Editing a minibinder against a CBS domain-containing protein

The target, a CBS domain-containing protein from Pseudomonadota, or possibly one domain of it: MKKMPVLKTAMTPFPYSVSLDASFDEASELMGHHNVRHLPVTRDRQVVGVITDRDLVSAMHVRSQSDDTGSLSVSDLYMADPYVVSIDEPLGNVLLTMAERHIGSAIVTRAGKLVGMFTTVDACRSFGEYLREHFPQPTDDVVA

The starting binder, 63 residues long: SLDIEILKTFKRDGEDRALAELDDALYLYDKDGNLVEAQDYNADKLTDKEDRAIAKAVKEVFQ

Folding the sequences together gives this model.
Amino acid sequence: MKKMPVLKTAMTPFPYSVSLDASFDEASELMGHHNVRHLPVTRDRQVVGVITDRDLVSAMHVRSQSDDTGSLSVSDLYMADPYVVSIDEPLGNVLLTMAERHIGSAIVTRAGKLVGMFTTVDACRSFGEYLREHFPQPTDDVVA
Amino acid sequence: SLDIEILKTFKRDGEDRALAELDDALYLYDKDGNLVEAQDYNADKLTDKEDRAIAKAVKEVFQ
């Protein structure tokens, strides 16, 4: 039986996150080590923002100009107004909001706690899977 | 009876993972049935019976 795509099955569950107090280097290392481009930013176990690889690259470029060599922290760089949704939010509403507001990721919560992240990559995957299930290609010879 | 649902399986850092739901809480298990992460700080309050039930469901999905 085909399953309706919903946020809790389409999202990336339990994303790596970074403390608001963490250094630029800690955030950069976490992104590189786990091959992620977005990190939820937390303080006191609550999501307070998002930091992206683009934020880090921009900061690195600006700081090479100004010679500020090591004191930059996540709190200097993060986006404090992330798109946050309940895990029960209809996926269609999330998708349309992301499209209308030009948002690359949503922070997914249950009872105010971080449980997932929903990115445009997740959206592409979910839509691609939906299309193949509902409009299967009249292919392929399966080769053993 | 326990109302367990295995919502999805996926890979994280190349390792198999299963997302499970019980009593409106989310849990992450590996393919061998070990708890990896939980939704809130009360993960250690999962009873042995609950943990074994989720682990069994997870192992069946990965068979």
């Amino acid at each position: 039986m085909k399953k309706m795509p919903v946020l809790k099955t389409a999202m990336t569950p339990f994303p790596y996150s970074v403390s608001l107090d963490a250094s630029f280097d800690e955030a950069s290392e976490l992104m590189g080590h786990h091959n992620v481009r977005h990190l939820p930013v937390t303080r006191d176990r609550q999501v307070v923002g998002v930091i992206t690889d683009r934020d880090l690259v921009s900061a690195m470029h600006v700081r090479s100009q100004s010679d500020d060599t090591g004191s930059l922290s996540v709190s200097d760089l993060y986006m404090a107004d992330p798109y946050v949704v309940s895990i029960d939010e209809p996926l269609g509403n999330v998708l349309l909001t992301m499209a209308e507001r030009h948002i690359g990721s949503a922070i997914v919560t249950r009872a105010g706690k971080l449980v997932g992240m929903f990115t445009t990559v997740d959206a592409c995957r979910s839509f691609g899977e939906y299309l193949r299930e509902h409009f299967p290609q009249p292919t392929d010879d399966v080769v053993a | 009876s326990l109302d367990i649902e295995i919502l999805k399986t996926f890979k994280r850092d190349g390792e198999d993972r299963a997302l499970a739901e019980l009593d409106d809480a989310l849990y992450l298990y590996d393919k061998d049935g070990n708890l990896v992460e939980a939704q809130d700080y009360n993960a250690d309050k999962l009873t042995d019976k609950e943990d074994r039930a989720i682990a069994k469901a997870v192992k069946e999905v990965f068979q």

The target site offers nonpolar surface at Pro13, Phe14 and Val115, hydrogen-bond partners at Tyr16 and His34, and positive charge at Lys3, Lys8, Arg110 and Lys113. All structures here are computed, and every verdict on binding comes from a prediction rather than a measurement. Each mutant is made from, and compared with, the best design so far, called the template. Residues are the binder's unless marked as the target's.

What does Asp13Trp/Leu19Val do? Predicted affinity decreases sharply. In its loop, Trp13 keeps a hydrogen bond to target His34 and reaches target His33, but loses the aspartate's bond to target Tyr16. On the second strand, the shorter Val19 retains target Pro13 but misses target Phe14. Either loss could be responsible.

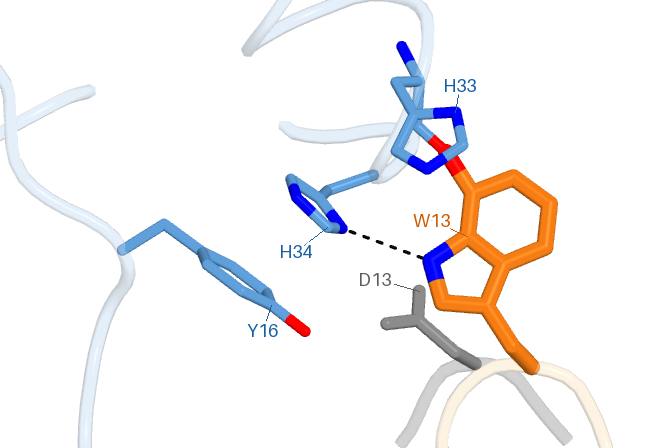
Asp13Trp with target Tyr16, His33 and His34, showing the old side chain in gray, the new in orange and the target's residues in blue. The close-ups each come from a single predicted structure, whose polar contacts are dashed; the discussion ignores those that don't recur across predictions.

How does Ala38Thr/Lys45Asp fare? Predicted affinity increases, and this becomes the template. Loop residue 38 only grazes target Phe14 either way, and neither residue at 45 has a lasting contact. Elsewhere, Gln39 gains target Phe14, and Arg12 trades a hydrogen bond to target Tyr16 for one to the backbone of target Pro13. The added negative charge may suit this basic site.

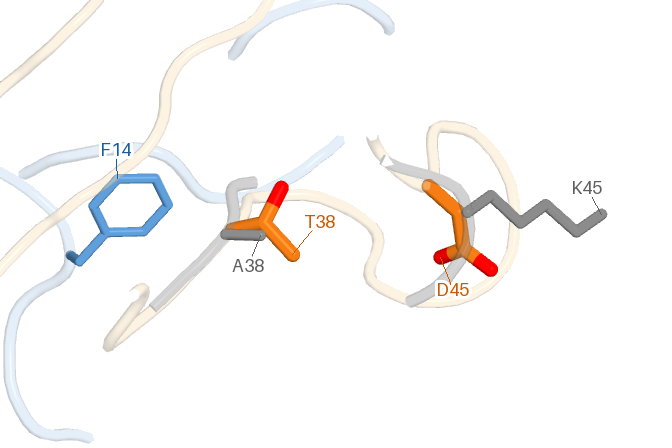
Ala38Thr/Lys45Asp with target Phe14.

What follows from Lys8Gln/Leu26Tyr? Predicted affinity is about the same, so the template stays. On the first strand, Gln8 preserves the lysine's hydrogen bonds to the backbone of target Thr9 and Met11. On the third, Tyr26 keeps target Phe14 while exchanging target Val115 for target Ile87 and Arg110. Glu21 loses its salt bridge to that arginine, so gains and losses may cancel.

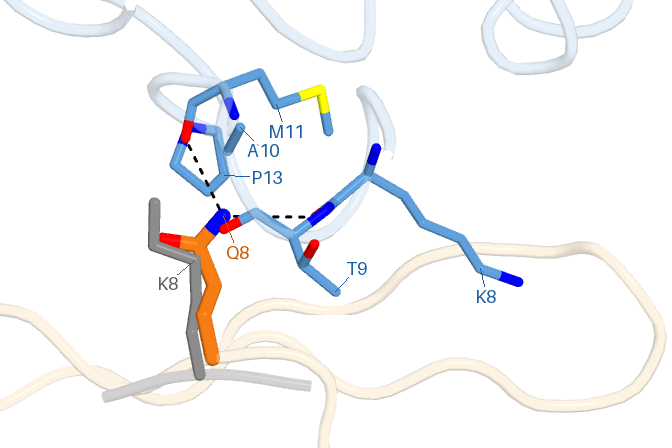
Lys8Gln with target Lys8, Thr9, Ala10, Met11 and Pro13.

What about Glu21Ser/Gln39Met? There is a large decrease in predicted affinity. Met39 retains the glutamine's packing on target Phe14 and Val115, but short, neutral Ser21 gives up the second strand's salt bridges to target Lys8 and Arg110. That seems the likelier cause, although Asp40 and Tyr41 also lose contacts.

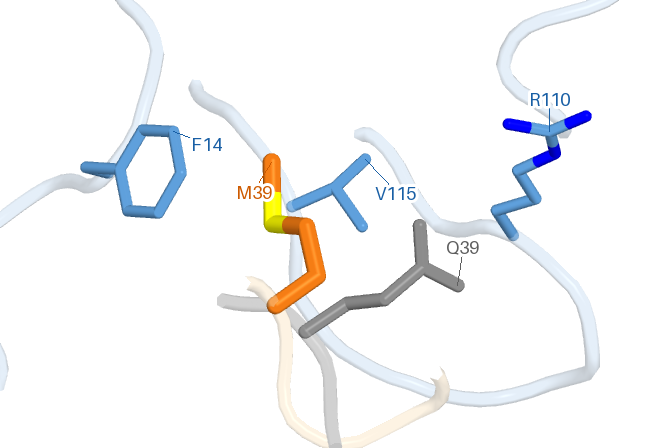
Gln39Met with target Phe14, Arg110 and Val115.

How does Phe10Met/Leu28Gly compare? Predicted affinity decreases steeply, and the mutant cannot be placed reliably on the target. In the template, these strand residues rest against target Pro13 and Phe14, respectively. Removing a ring and an entire side chain probably erodes that packing, and glycine may loosen the strand.

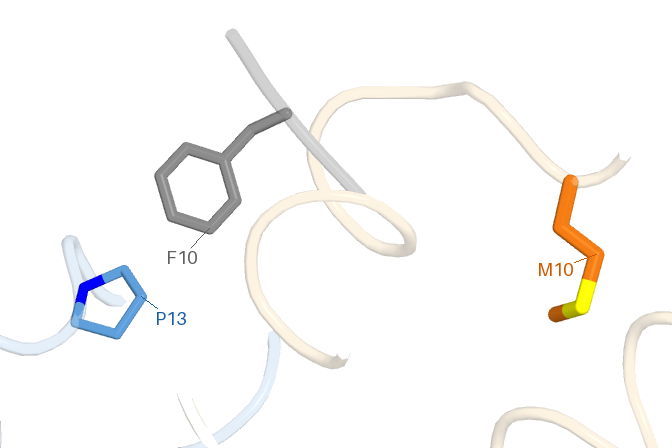
Phe10Met with target Pro13, the mutant overlaid on the template's pose.

What happens with Leu19Thr/Thr38Ala/Lys49Glu? Predicted affinity decreases greatly. Ala38 still only brushes target Phe14, and helix position 49 has no stable partner before or after. Thr19, like valine earlier, keeps target Pro13 but loses target Phe14, suggesting that leucine's reach matters, though neither mutant isolates it.

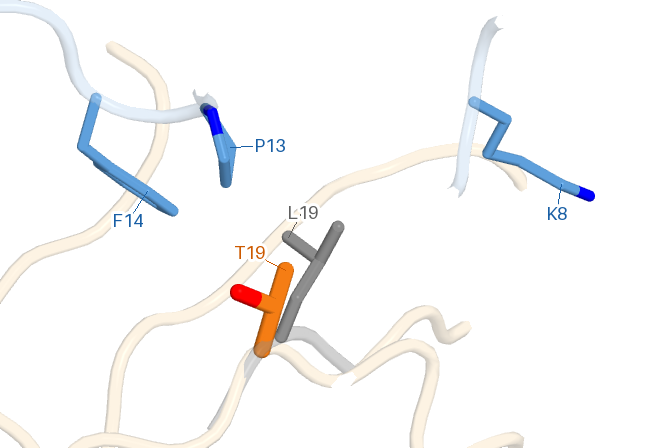
Leu19Thr with target Lys8, Pro13 and Phe14.

Where does Ala25Lys/Glu37Ala/Gln39Glu lead? Predicted affinity increases, and all three edits are carried forward. Glu39 keeps the loop against target Phe14 and Val115 while adding packing and a salt bridge with target Arg110, a plausible source of the gain. Ala37 still meets target Phe14, and strand position 25 still only skims target Arg110.

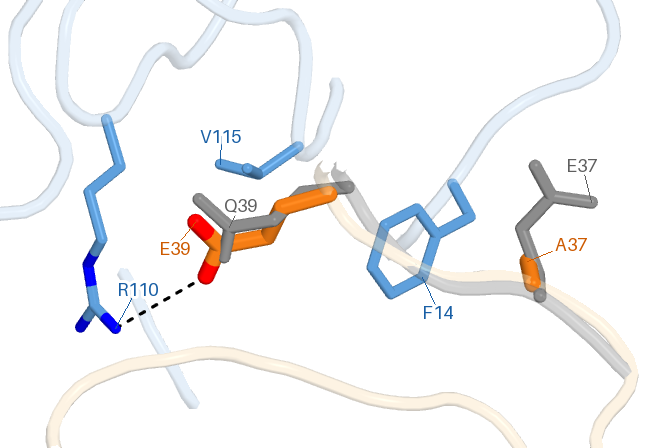
Gln39Glu and Glu37Ala with target Phe14, Arg110 and Val115.

What is the effect of Asp40Ser/Asp48Pro? Predicted affinity hardly moves, and the template is retained. Ser40 drops the loop's salt bridge to target Lys113, while helix position 48 has no consistent contact in either form. The bridge may be worth little, as is common for charge pairs exposed to water.

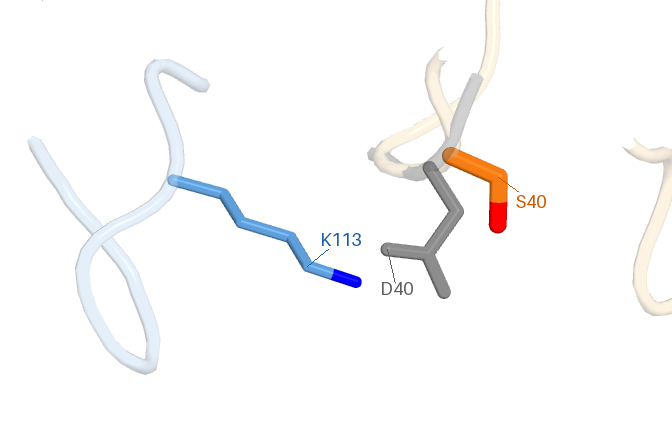
Asp40Ser with target Lys113.

And Asp40Ser/Arg52Ala? Predicted affinity again holds level, leaving the template in place. Ser40 makes only a glancing contact with target Lys113, and neither helix residue at 52 engages the target. This supports the inference that the Asp40 bridge is dispensable.

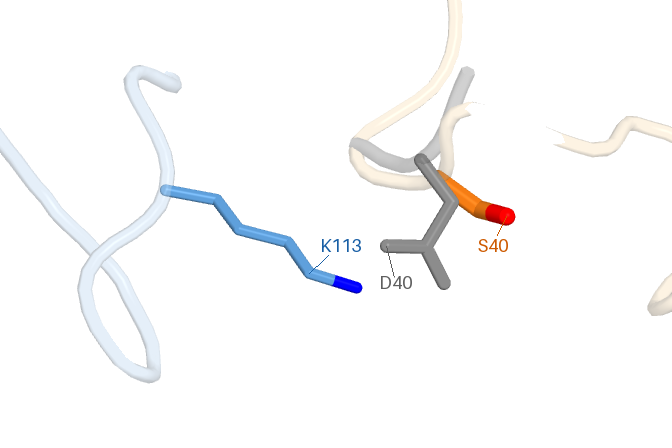
Asp40Ser in this mutant, with target Lys113.

What comes of Asp24Asn/Tyr41Arg? Predicted affinity is essentially unchanged, and neither loop edit is kept. Residue 24 hydrogen-bonds to target Arg110 through its own backbone, which asparagine preserves. Arg41 replaces tyrosine's packing on target Arg45 with a nearby like charge, and Glu39 loses packing on target Arg110. The contacts do not explain why this is tolerated.

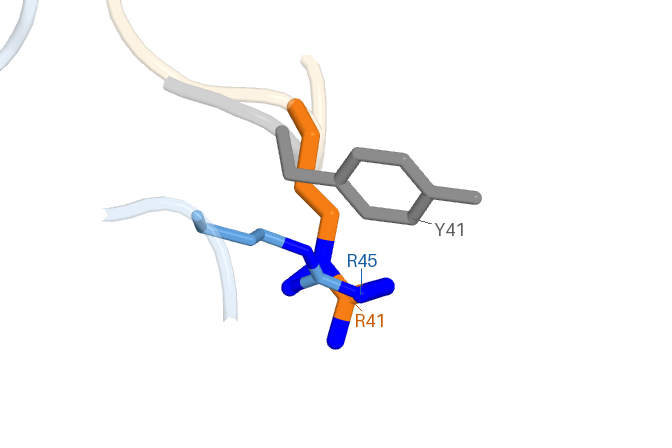
Tyr41Arg with target Arg45.

How does Glu5Met/Tyr41Gln turn out? Predicted affinity stays much as it is, and so the template stands. On the first strand, Met5 gives up what is only a faint contact with target Lys3 in this template. Gln41 lies against target Arg45 as tyrosine does, so the interface changes little.

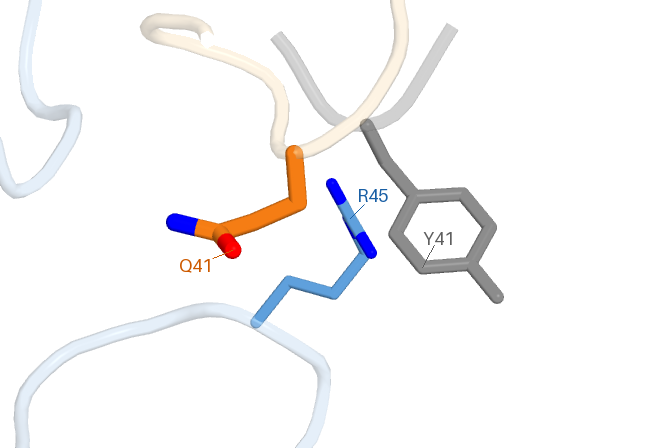
Tyr41Gln with target Arg45.

What does Leu7Asn/Leu19Ala/Glu21Asp bring? Predicted affinity decreases markedly, with no dependable model of the complex. In the template, Leu7 touches target Lys8, Leu19 spans target Pro13 and Phe14, and Glu21 pairs with target Lys8 and Arg110. More polar or shorter side chains could weaken all three strand contacts, but their shares cannot be separated.

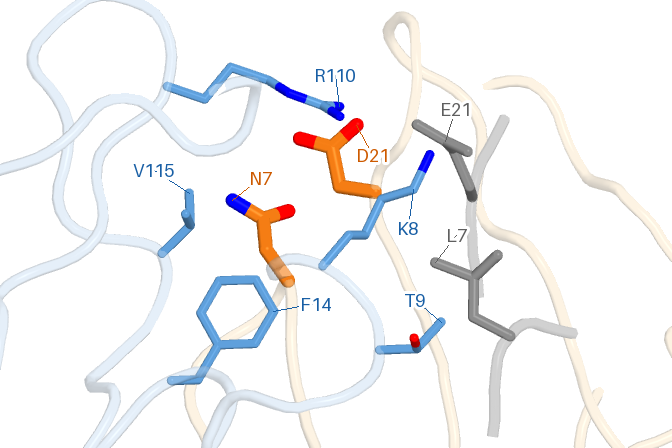
Leu7Asn and Glu21Asp with target Lys8, Thr9, Phe14, Arg110 and Val115, the mutant overlaid on the template's pose.

What results from Val36Leu/Tyr41Gly? An increase in predicted affinity makes this the template. Loop position 36 has no regular target contact with either side chain, and Gly41 loses the packing on target Arg45. The contacts do not account for the gain; a change in the loop's preferred shape is one possibility.

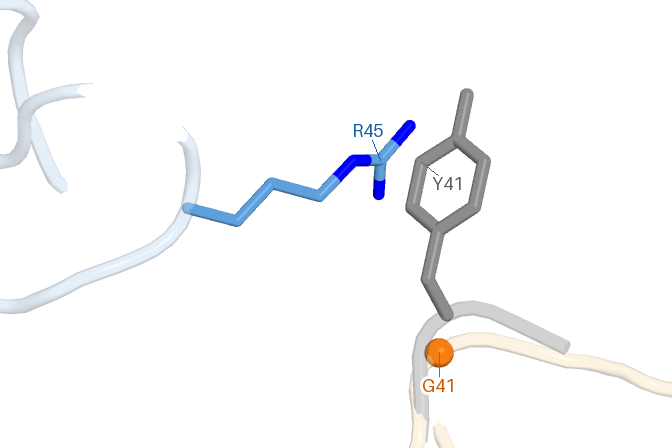
Tyr41Gly with target Arg45.

How does Leu28Pro/Glu39Ala perform? Predicted affinity decreases. Ala39 gains a backbone hydrogen bond to target Arg45 but loses the packing on target Phe14, Arg110 and Val115, along with the salt bridge. Pro28 still touches target Phe14, although proline generally fits strands poorly. Both edits may contribute.

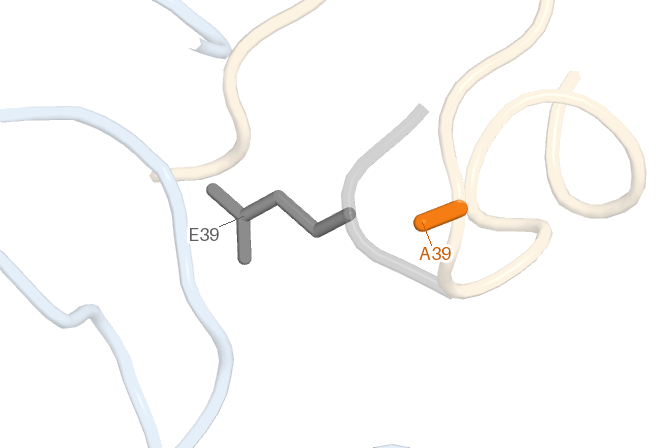
Glu39Ala, the template overlaid on the mutant's pose, with no target residue near enough to draw.

What about Leu7Phe/Phe10Leu? This exchange on the first strand decreases predicted affinity. Phe7 keeps target Lys8 and adds target Thr9, and Leu10 still meets target Pro13, but binder Lys8 no longer packs against that proline. Aromatic rings stack well on proline, so Phe10 may fit better than leucine or methionine, though it is never edited alone.

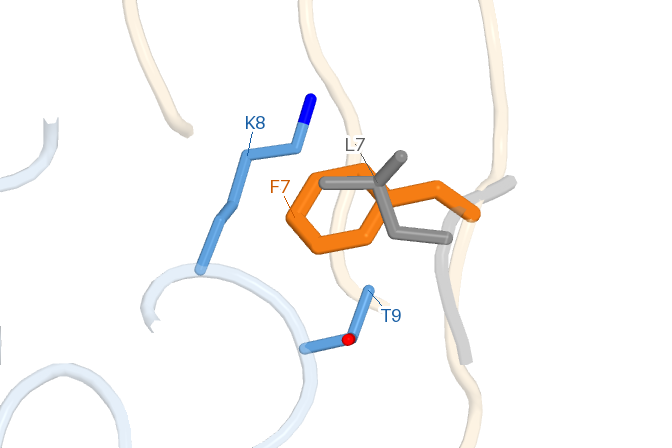
Leu7Phe with target Lys8 and Thr9.

What happens with Lys8His/Arg12Met/Glu39Arg? Predicted affinity decreases sharply. The binder sits differently, and none of the new residues holds a target contact. The hydrogen bonds from Lys8 and Arg12 to the target backbone vanish, as does the Glu39 salt bridge. In the old pose, Arg39 would probably repel target Arg110.

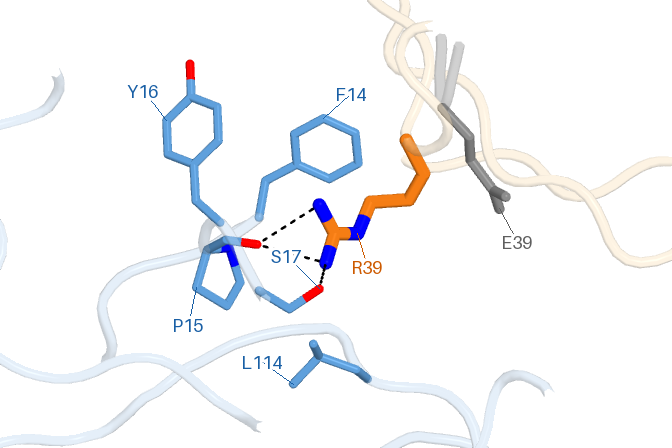
Glu39Arg with target Phe14, Pro15, Tyr16, Ser17 and Leu114, the template overlaid on the mutant's pose.

The best design carries Ala25Lys/Val36Leu/Glu37Ala/Ala38Thr/Gln39Glu/Tyr41Gly/Lys45Asp and shows a large increase in predicted affinity over the start: SLDIEILKTFKRDGEDRALAELDDKLYLYDKDGNLLATEDGNADDLTDKEDRAIAKAVKEVFQ

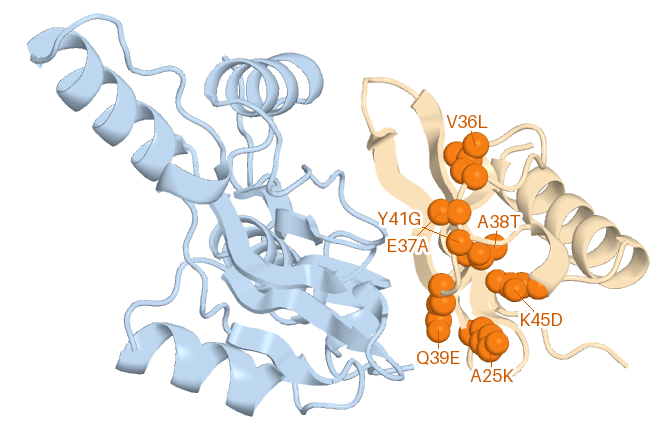
The final complex, with the target in pale blue, the binder in pale orange and side chains that differ from the start as orange spheres.

The predictions favor a binder that covers target Pro13 and Phe14 with substantial nonpolar side chains: an aromatic ring at 10 and leucines at 19, 26 and 28, with tyrosine apparently tolerated at 26. Around these, they favor glutamates at 21 and 39 to pair with target Arg110, with Glu21 also reaching target Lys8. They also favor long hydrogen-bond donors at 8 and 12 for the target backbone, and Asp13 for target Tyr16 and His34. Positions 5, 24, 40 and 41 appear more permissive. Because the edits come in groups, these preferences are inferences. They argue against shortening 19 or 21, removing the ring at 10, putting glycine or proline at 28, and placing a positive charge at 39.